# Designing a minibinder for an Actinomycetes thioesterase family protein

The target is a thioesterase family protein from Actinomycetes, possibly a single domain of it.

Target sequence: MIIEKRFQGPDGSGNGGYVAGLLAGRLSTDTVTVTLRRPPPLDTELRVTVEDERGLSARLWHGETLIAEALAGAIVVPPAPAVPYEAAVEAARGYLGVDDHPFPRCFVCGTDRRPGDALRLMPGPVADGTVAAPWTPSEEPGPELVWAALDCPGAWSFAEPGHGRPSVLGTMTAQVTGVPAAGERCVVVGLARTREGRKTHAATALYGADGRLLGRAEQIWIEVDPSRFAPPAASAAAEPETAAPAGGDAPETRPSAEHCSSAS

Starting binder: SDLDIHIVKMKALALKHEIEENKNPERIREKIKRLIINIKINLEPDDPLVRKILKLAEEVEKEEDLEIKIEKAKELIKLVDKL

Computed backbone of the complex, before any changes:
């Protein structure tokens, strides 16, 4: 398995939902929980192991390093509610990621991507704790692109302007029951559920043009210490080289691989 | 699409706000960069107004003096507002 640079989330790593969707495709169950353990490297050979002969679990490896795990899961709550397409188009006009986007080249929600090269979802506010984005695929997507679409809108559902606290995706439990057709006017909905300390529970849903539920997810986002992702203010005067060599230790925090948060 | 043009207009408004609030010069430079990238990727050069926008965006990008760059960027914002 190789994750092409096109499918990046944060610069230099794969989009969490896309990678999760690829791994989930190795299971034989309709509900899958994916945990992302390390940022997935781009343009690099990754190995998949199917750990259960019934296809109920799989792991993604970079050499000896565990990147992600997939297990058969369950969802026991109602999905995020549908939003009409025209309401989603209007909501997208309020997308907070248009300004100070932390990952402007993200395949799913980044604004610095060419139309047709990326999903360019713009989840904007519909109501308190609810965001929606229109999505009209240029060609019929695979299930892995539905998994990608179900990722970032969850983070945007609890995003606030100028809030400096990043969150990373801990887990995503999803069901993908269909894919949209080319040119189908879809809506992706994000819903903030609850917050318990550093954890935020969110949900996402994908609705087709006729209002049918094509996919849904339940997510746990984990707030991380800003000092792990942002340099200290004292270093702002010195412009560090952008191509830092990969010779340092692995990050000491345990990010779940998705970094589409409102933190700039 | 209409949302593609909307992204460009929203980034122009964000830059305008940053300039008017006398924010950090580094933030102004970054928002100029983001506006120019989005002009290039979202706008089709088959429209005379878009060709003017693309030409001015190139002039803004090449300008190394921040004060002059900001004045050119203000003119770019005015053109983008006409989209």
């Amino acid at each position: 398995m190789i994750i092409e640079k096109r499918f990046q989330g944060p610069d230099g790593s794969g989009n969490g939902g896309y990678v999760a969707g690829l791994l989930a495709g190795r299971l034989s169950t309709d509900t899958v929980t994916v945990t992302l353990r390390r940022p997935p490297p781009l343009d690099t050979e990754l190995r998949v192991t199917v750990e259960d002969e019934r296809g109920l679990s799989a792991r993604l490896w970079h050499g000896e390093t565990l990147i992600a795990e997939a297990l058969a899961g369950a969802i026991v709550v109602p999905p995020a509610p549908a939003v009409p397409y025209e309401a989603a188009v209007e909501a997208a006009r309020g997308y907070l990621g248009v300004d100070d986007h932390p990952f402007p080249r993200c395949f799913v929600c980044g604004t610095d991507r060419r139309p047709g090269d990326a999903l360019r979802l713009m989840p904007g506010p519909v109501a308190d704790g609810t965001v929606a984005a229109p999505w009209t695929p240029s060609e019929e997507p695979g299930p892995e692109l539905v998994w990608a679409a179900l990722d970032c809108p969850g983070a945007w559902s609890f995003a606030e302007p100028g809030h400096g606290r990043p969150s990373v995706l801990g887990t995503m439990t999803a069901q993908v029951t269909g894919v949209p057709a080319a040119g189908e006017r879809c809506v992706v909905v994000g819903l903030a559920r609850t917050r318990e300390g550093r954890k935020t529970h969110a949900a996402t849903a994908l609705y087709g043009a006729d209002g049918r539920l094509l996919g849904r997810a339940e997510q746990i986002w984990i707030e991380v210490d800003p000092s792990r992702f942002a340099p200290p203010a004292a270093s702002a005067a010195a412009e560090p080289e952008t191509a830092a060599p990969a010779g340092g230790d692995a990050p000491e925090t345990r990010p779940s691989a998705e970094h589409c948060s409102s933190a700039s | 699409s209409d949302l593609d043009i909307h992204i460009v207009k929203m980034k122009a408004l964000a830059l305008k706000h940053e300039i008017e609030e006398n924010k950090n010069p580094e933030r102004i430079r970054e928002k100029i960069k983001r506006l120019i990238i989005n002009i290039k990727i979202n706008l089709e050069p088959d429209d005379p107004l878009v060709r003017k926008i693309l030409k001015l965006a190139e002039e803004v990008e090449k300008e190394e003096d921040l004060e002059i760059k900001i004045e050119k960027a203000k003119e770019l914002i005015k053109l983008v507002d006409k989209l």

All binding outcomes here are predicted from complexes that are themselves modelled, not measured.

## Helix 1 and the target's Arg93 and Arg120

Problem: How does the starting binder respond to p.Ile7Leu/p.Asn42Ser, in helices 1 and 2?

Solution: It ranks better and becomes the template. Ile7 rested on target Met122, whereas Leu7 meets target Val98 and Thr111. Ser42 only grazes target Arg120, to which Asn42 hydrogen-bonded. Leucine's shape may fit better, but the replacements are not tested separately.

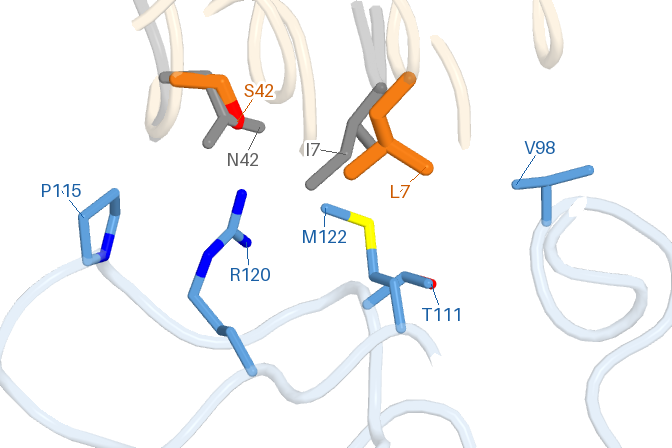
p.Ile7Leu/p.Asn42Ser near target Val98, Thr111, Arg120 and Met122, with old side chains gray, new ones orange and target residues blue. Each close-up shows one of several predicted models, with close polar atoms joined by dashes; only those that persist from model to model count as bonds in the text.

Problem: What does p.His6Met do in helix 1?

Solution: This step ranks better and gives the new template. His6 hydrogen-bonded to target Arg93; Met6 instead lies against Ala92 and Arg93 of that target helix. A flexible, nonpolar chain probably suits alanine's methyl group and arginine's hydrocarbon stem. Binder Met10 also gains contact with target Arg93.

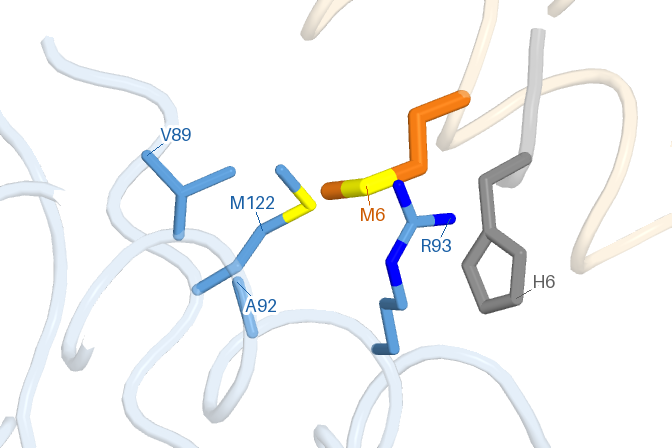
p.His6Met beside target Ala92 and Arg93.

Problem: What follows from p.Asp4Gly/p.Lys31Gln, in helices 1 and 2?

Solution: The design ranks far worse. Gly4 gives up aspartate's salt bridge to target Arg120 and its contact with target Pro115, while Gln31 reduces a salt bridge with target Asp99 to a hydrogen bond. Either lost charge could matter, as could glycine's tendency to loosen helices.

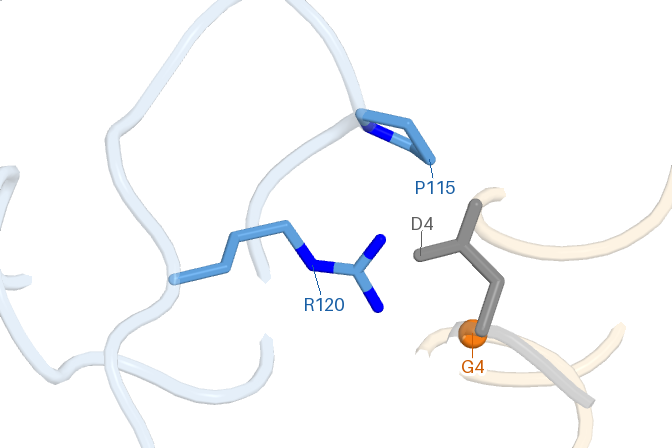
p.Asp4Gly beside target Pro115 and Arg120.

## Helix 2 and the target's Asp112 loop

Problem: How does p.Arg34Phe fare in helix 2?

Solution: Far worse than the template is how it ranks. Arg34 paired with target Asp112, although close to the like charge of target Arg105. Phe34 merely leans on that aspartate, and binder Ile37 loses contact with it. A bulky nonpolar ring seems ill suited to this charged patch.

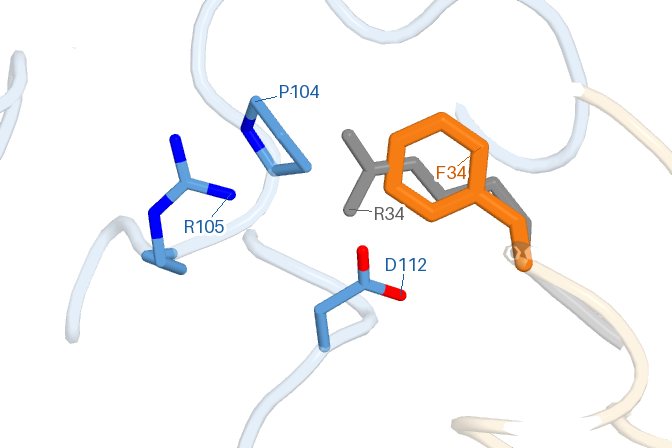
p.Arg34Phe near target Arg105 and Asp112.

Problem: What about p.Arg34Ala/p.Asn38Gln, a turn apart on that helix?

Solution: The pair ranks far worse. Ala34 makes no lasting contact, and Gln38 bonds to the backbone of target Thr111 where Asn38 bonded to target Asp112. Releasing Asp112 at both positions may be the cost, even though binder Lys11 now pairs with it.

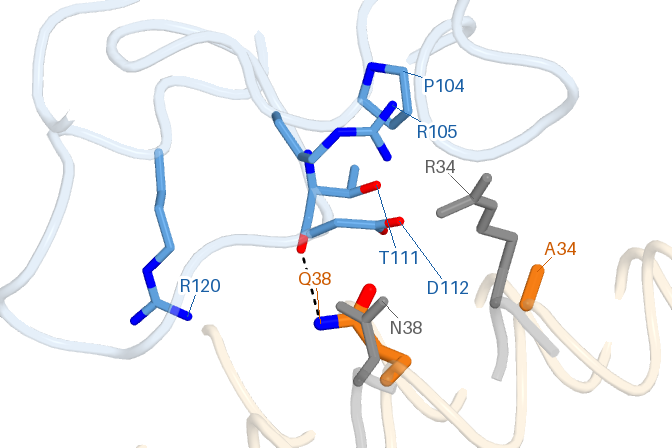
p.Arg34Ala/p.Asn38Gln near target Arg105, Thr111 and Asp112.

Problem: Where does p.Ala14Val/p.Arg34Gln/p.Leu56Lys, one replacement per helix, leave the design?

Solution: It ranks better, and all three enter the template. Val14 reaches target Val98 and Asp99, where alanine had no steady contact. Gln34 drops both the bridge to target Asp112 and the likely repulsion from target Arg105, so that bridge appears dispensable. Position 56 stays off the interface, and binder Lys31 gains a bridge to target Asp100. No single replacement can claim the gain.

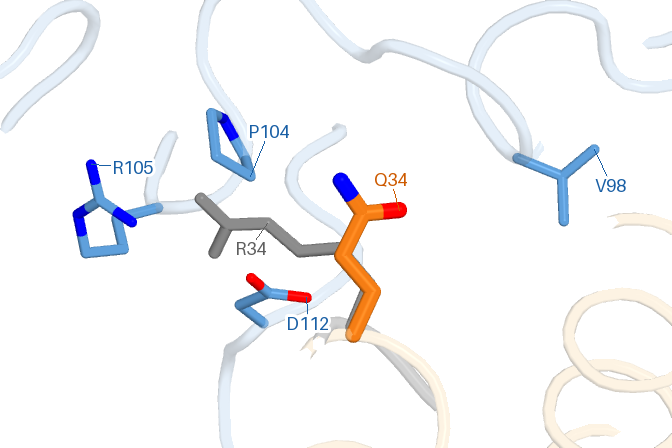
p.Arg34Gln near target Val98, Arg105 and Asp112.

Problem: How does p.Leu7Lys/p.Gln34Glu/p.Ile41Leu, across helices 1 and 2, compare?

Solution: It ranks far worse, and no reliable binding arrangement emerges. Plausibly, lysine's charge is unwelcome where Leu7 met target Thr111 and Met122, or Glu34 repels target Asp112.

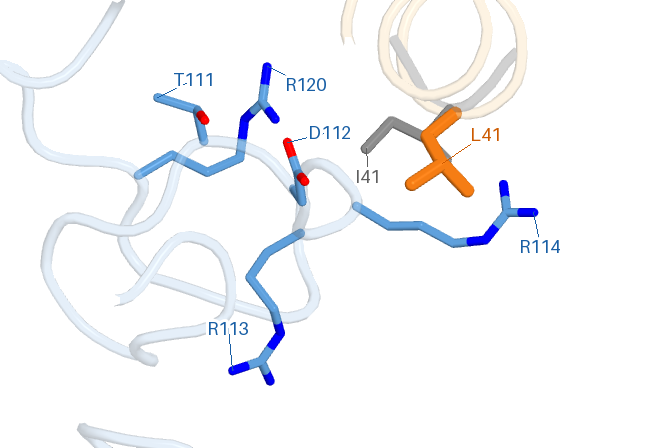
p.Ile41Leu, laid onto the template's pose, near target Asp112, Arg113 and Arg114.

## Helix 1 against the target's Val98, Thr111 and Met122

Problem: What is the effect of p.Lys11Leu/p.Asp47Ser, in helix 1 and a binder loop?

Solution: The variant ranks worse. Lys11 hydrogen-bonded to target Thr111 and the backbone of target Val98; leucine, with no polar tip, only rests against Val98. Since position 47 makes no steady contact either way, the missing bonds are the likelier cause.

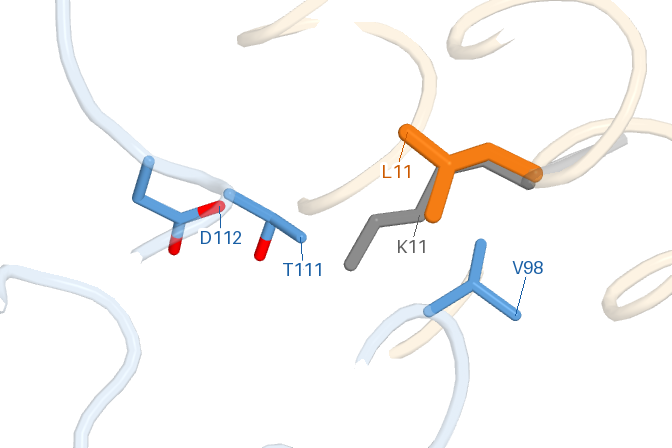
p.Lys11Leu beside target Val98 and Thr111.

Problem: How does the template take p.Leu3Met/p.Arg27Lys/p.Ser42Arg, spread over helices 1 and 2?

Solution: The result ranks far worse. Met3 keeps target Pro134 but leaves Met122, and Lys27 loses arginine's bridge to target Asp100. Ser42 hydrogen-bonds to target Arg120 in the template; Arg42 instead sets a like charge beside it, while bonding to the target's Thr111 backbone. Each could contribute.

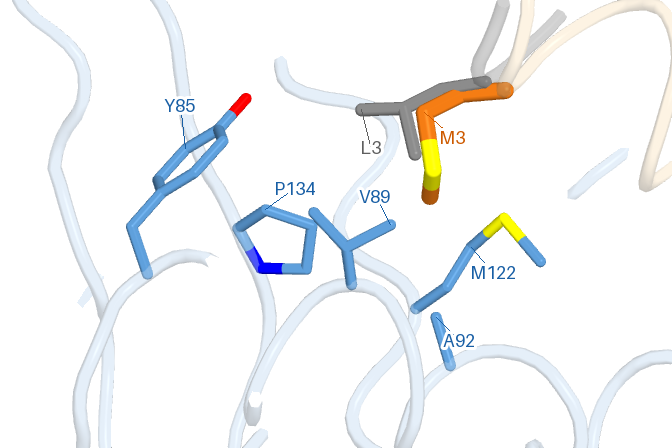
p.Leu3Met near target Met122 and Pro134.

Problem: What happens with p.Leu7Tyr alone, in helix 1?

Solution: It ranks far worse. Tyr7 touches target Thr111 and Met122 just as leucine did, and only binder Met6's contact with target Ala92 disappears. The contacts hardly explain so large a drop; the ring may be too bulky.

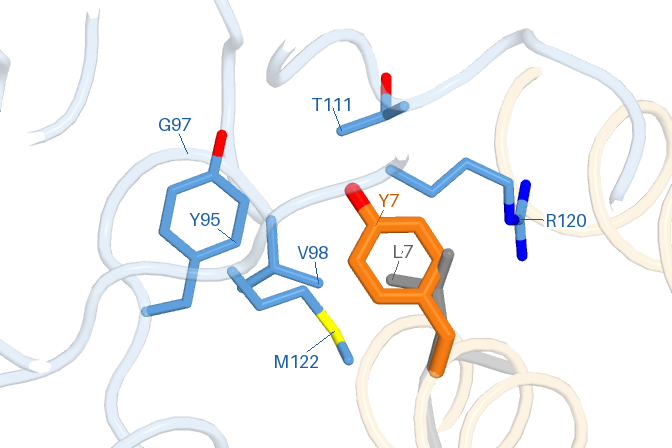
p.Leu7Tyr near target Val98, Thr111 and Met122.

Problem: And p.Leu7Trp/p.Lys31Arg/p.Ser42Glu, in helices 1 and 2?

Solution: This combination ranks far worse, with no dependable pose. Tryptophan may crowd Leu7's place by target Thr111 and Met122, consistent with tyrosine, though the replacements facing target Asp99, Asp100 and Arg120 could share the blame.

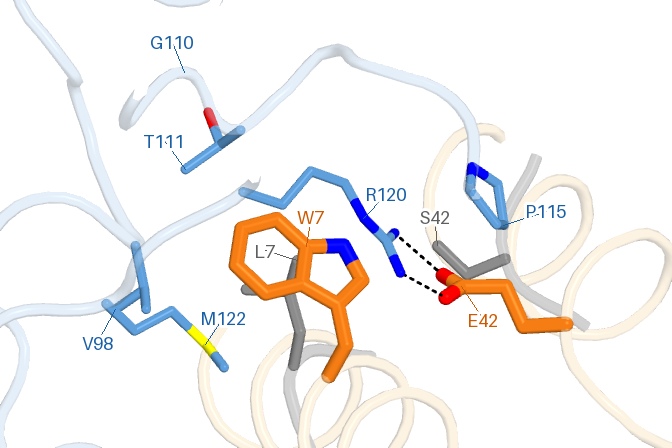
p.Leu7Trp/p.Ser42Glu near target Thr111, Arg120 and Met122.

## Packing along both helices

Problem: What does p.Ile41Leu do by itself in helix 2?

Solution: It ranks about the same, so the template keeps isoleucine. Both isomers lie along target Asp112, Arg113 and Arg114, suggesting that the position of the branch matters little. Binder Val14 loses touch with target Val98 at no evident cost.

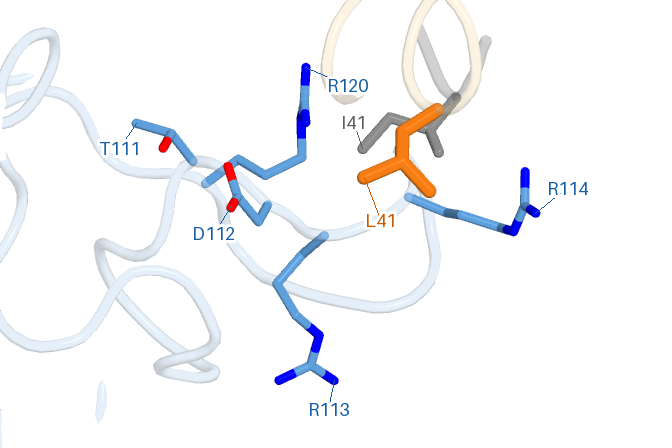
p.Ile41Leu against target Asp112, Arg113 and Arg114.

Problem: How does p.Leu3Ile/p.Lys11Met/p.Lys40Leu, in helices 1 and 2, turn out?

Solution: The step ranks far worse. Ile3 trades target Met122 for Val89, and Met11 retains lysine's packing on target Val98 and Thr111 without its hydrogen bonds. Position 40 had little contact to lose. The polar tip at 11 again looks useful, though its effect is not isolated.

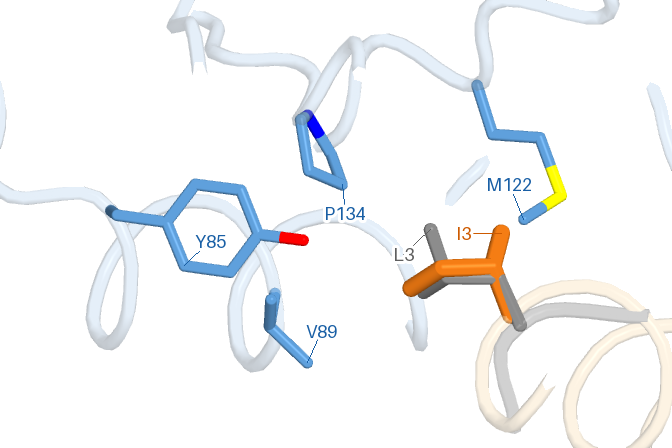
p.Leu3Ile near target Val89, Met122 and Pro134.

Problem: What comes of p.Val14Ala/p.Arg27Ile/p.Asn38Arg, also in helices 1 and 2?

Solution: It ranks far worse, and its placement is uncertain. Alanine shortens the side chain that met target Val98 and Asp99, isoleucine cannot bridge to target Asp100, and arginine may be too long for Asn38's place by target Asp112. These remain inferences.

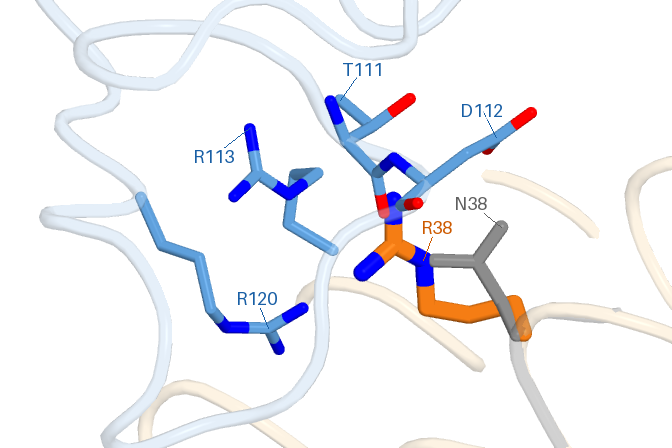
p.Asn38Arg, laid onto the template's pose, near target Thr111, Asp112 and Arg120.

Problem: What if side chains in both helices shrink, as in p.Leu3Ala/p.Ile37Val/p.Ile41Val?

Solution: The binder ranks far worse. Ala3 loses target Pro134 and scarcely reaches Met122, Val37 withdraws from target Asp112, and Val41 keeps only target Arg114. Together, the shorter chains probably leave the interface underfilled.

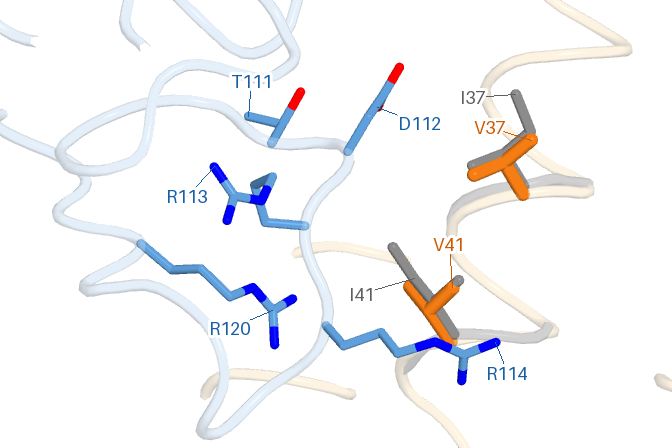
p.Ile37Val/p.Ile41Val near target Asp112, Arg113 and Arg114.

Problem: How does helix 1 respond to p.Met6Gln/p.Leu7Phe/p.Lys11Tyr?

Solution: The design ranks far worse and finds no convincing position on the target. Glutamine brings polarity to Met6's site by target Ala92, while two rings may crowd target Val98, Thr111 and Met122.

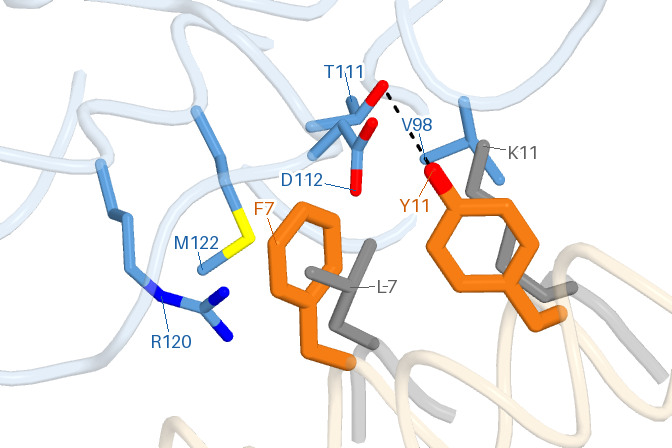
p.Leu7Phe/p.Lys11Tyr near target Val98, Thr111 and Met122.

Problem: What does p.Met6Tyr/p.Ile37Gln, in helices 1 and 2, yield?

Solution: It ranks far worse. Tyr6 keeps target Arg93 but loses Ala92, while Gln37 touches target Asp112 as isoleucine did. Binder Leu7 also leaves target Met122, and binder Lys11 stops packing against target Thr111, so the ring may be displacing helix 1.

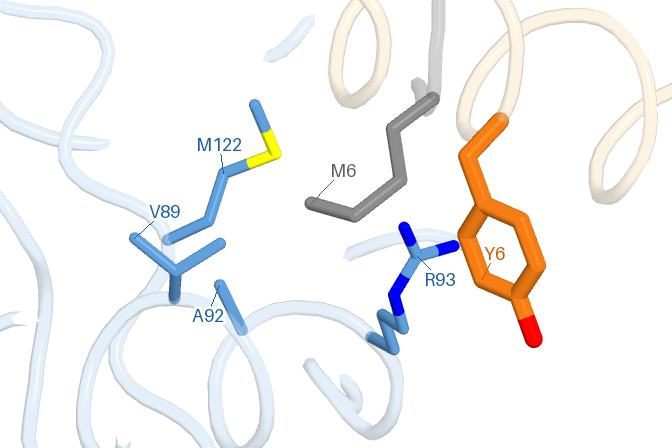
p.Met6Tyr beside target Ala92 and Arg93.

## What the target wants from a binder

The best design is the template from step 6, carrying p.His6Met/p.Ile7Leu/p.Ala14Val/p.Arg34Gln/p.Asn42Ser/p.Leu56Lys. It ranks far better than the start, with a confidently predicted interface.

Final binder: SDLDIMLVKMKALVLKHEIEENKNPERIREKIKQLIINIKISLEPDDPLVRKILKKAEEVEKEEDLEIKIEKAKELIKLVDKL

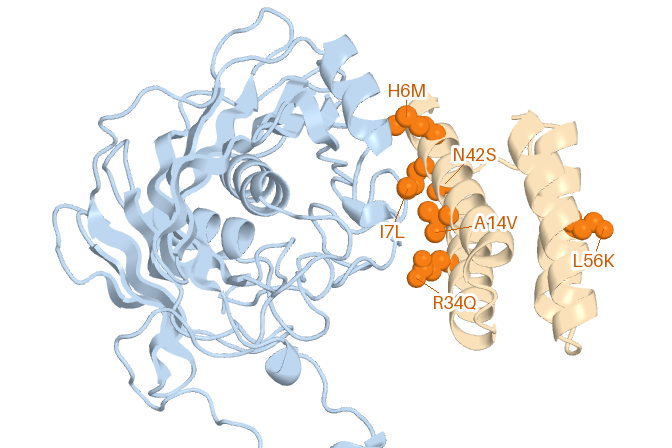
The final complex, target pale blue and binder pale orange, with side chains that differ from the start as orange spheres.

On binder helix 1, the predictions favor nonpolar, nonaromatic side chains: Leu3 at target Met122 and Pro134, Met6 at Ala92 and Arg93, Leu7 at Thr111 and Met122, and Met10 and Val14 around Val98. They also favor keeping the binder's Asp4 opposite target Arg120, and its Lys11 bonded to target Val98 and Thr111.

On helix 2, they favor positive Arg27 and Lys31 facing the target's Asp99 and Asp100, Ile37 and either isoleucine or leucine at 41 along the target's Asp112 loop, and neutral, polar residues at 34, 38 and 42.

The clearest things to avoid are tyrosine at binder position 7 and phenylalanine at 34. Combined replacements argue more tentatively against other rings at 6, 7 or 11, shrinking the packing residues, removing the polar tip at 11, and placing a positive charge beside target Arg120.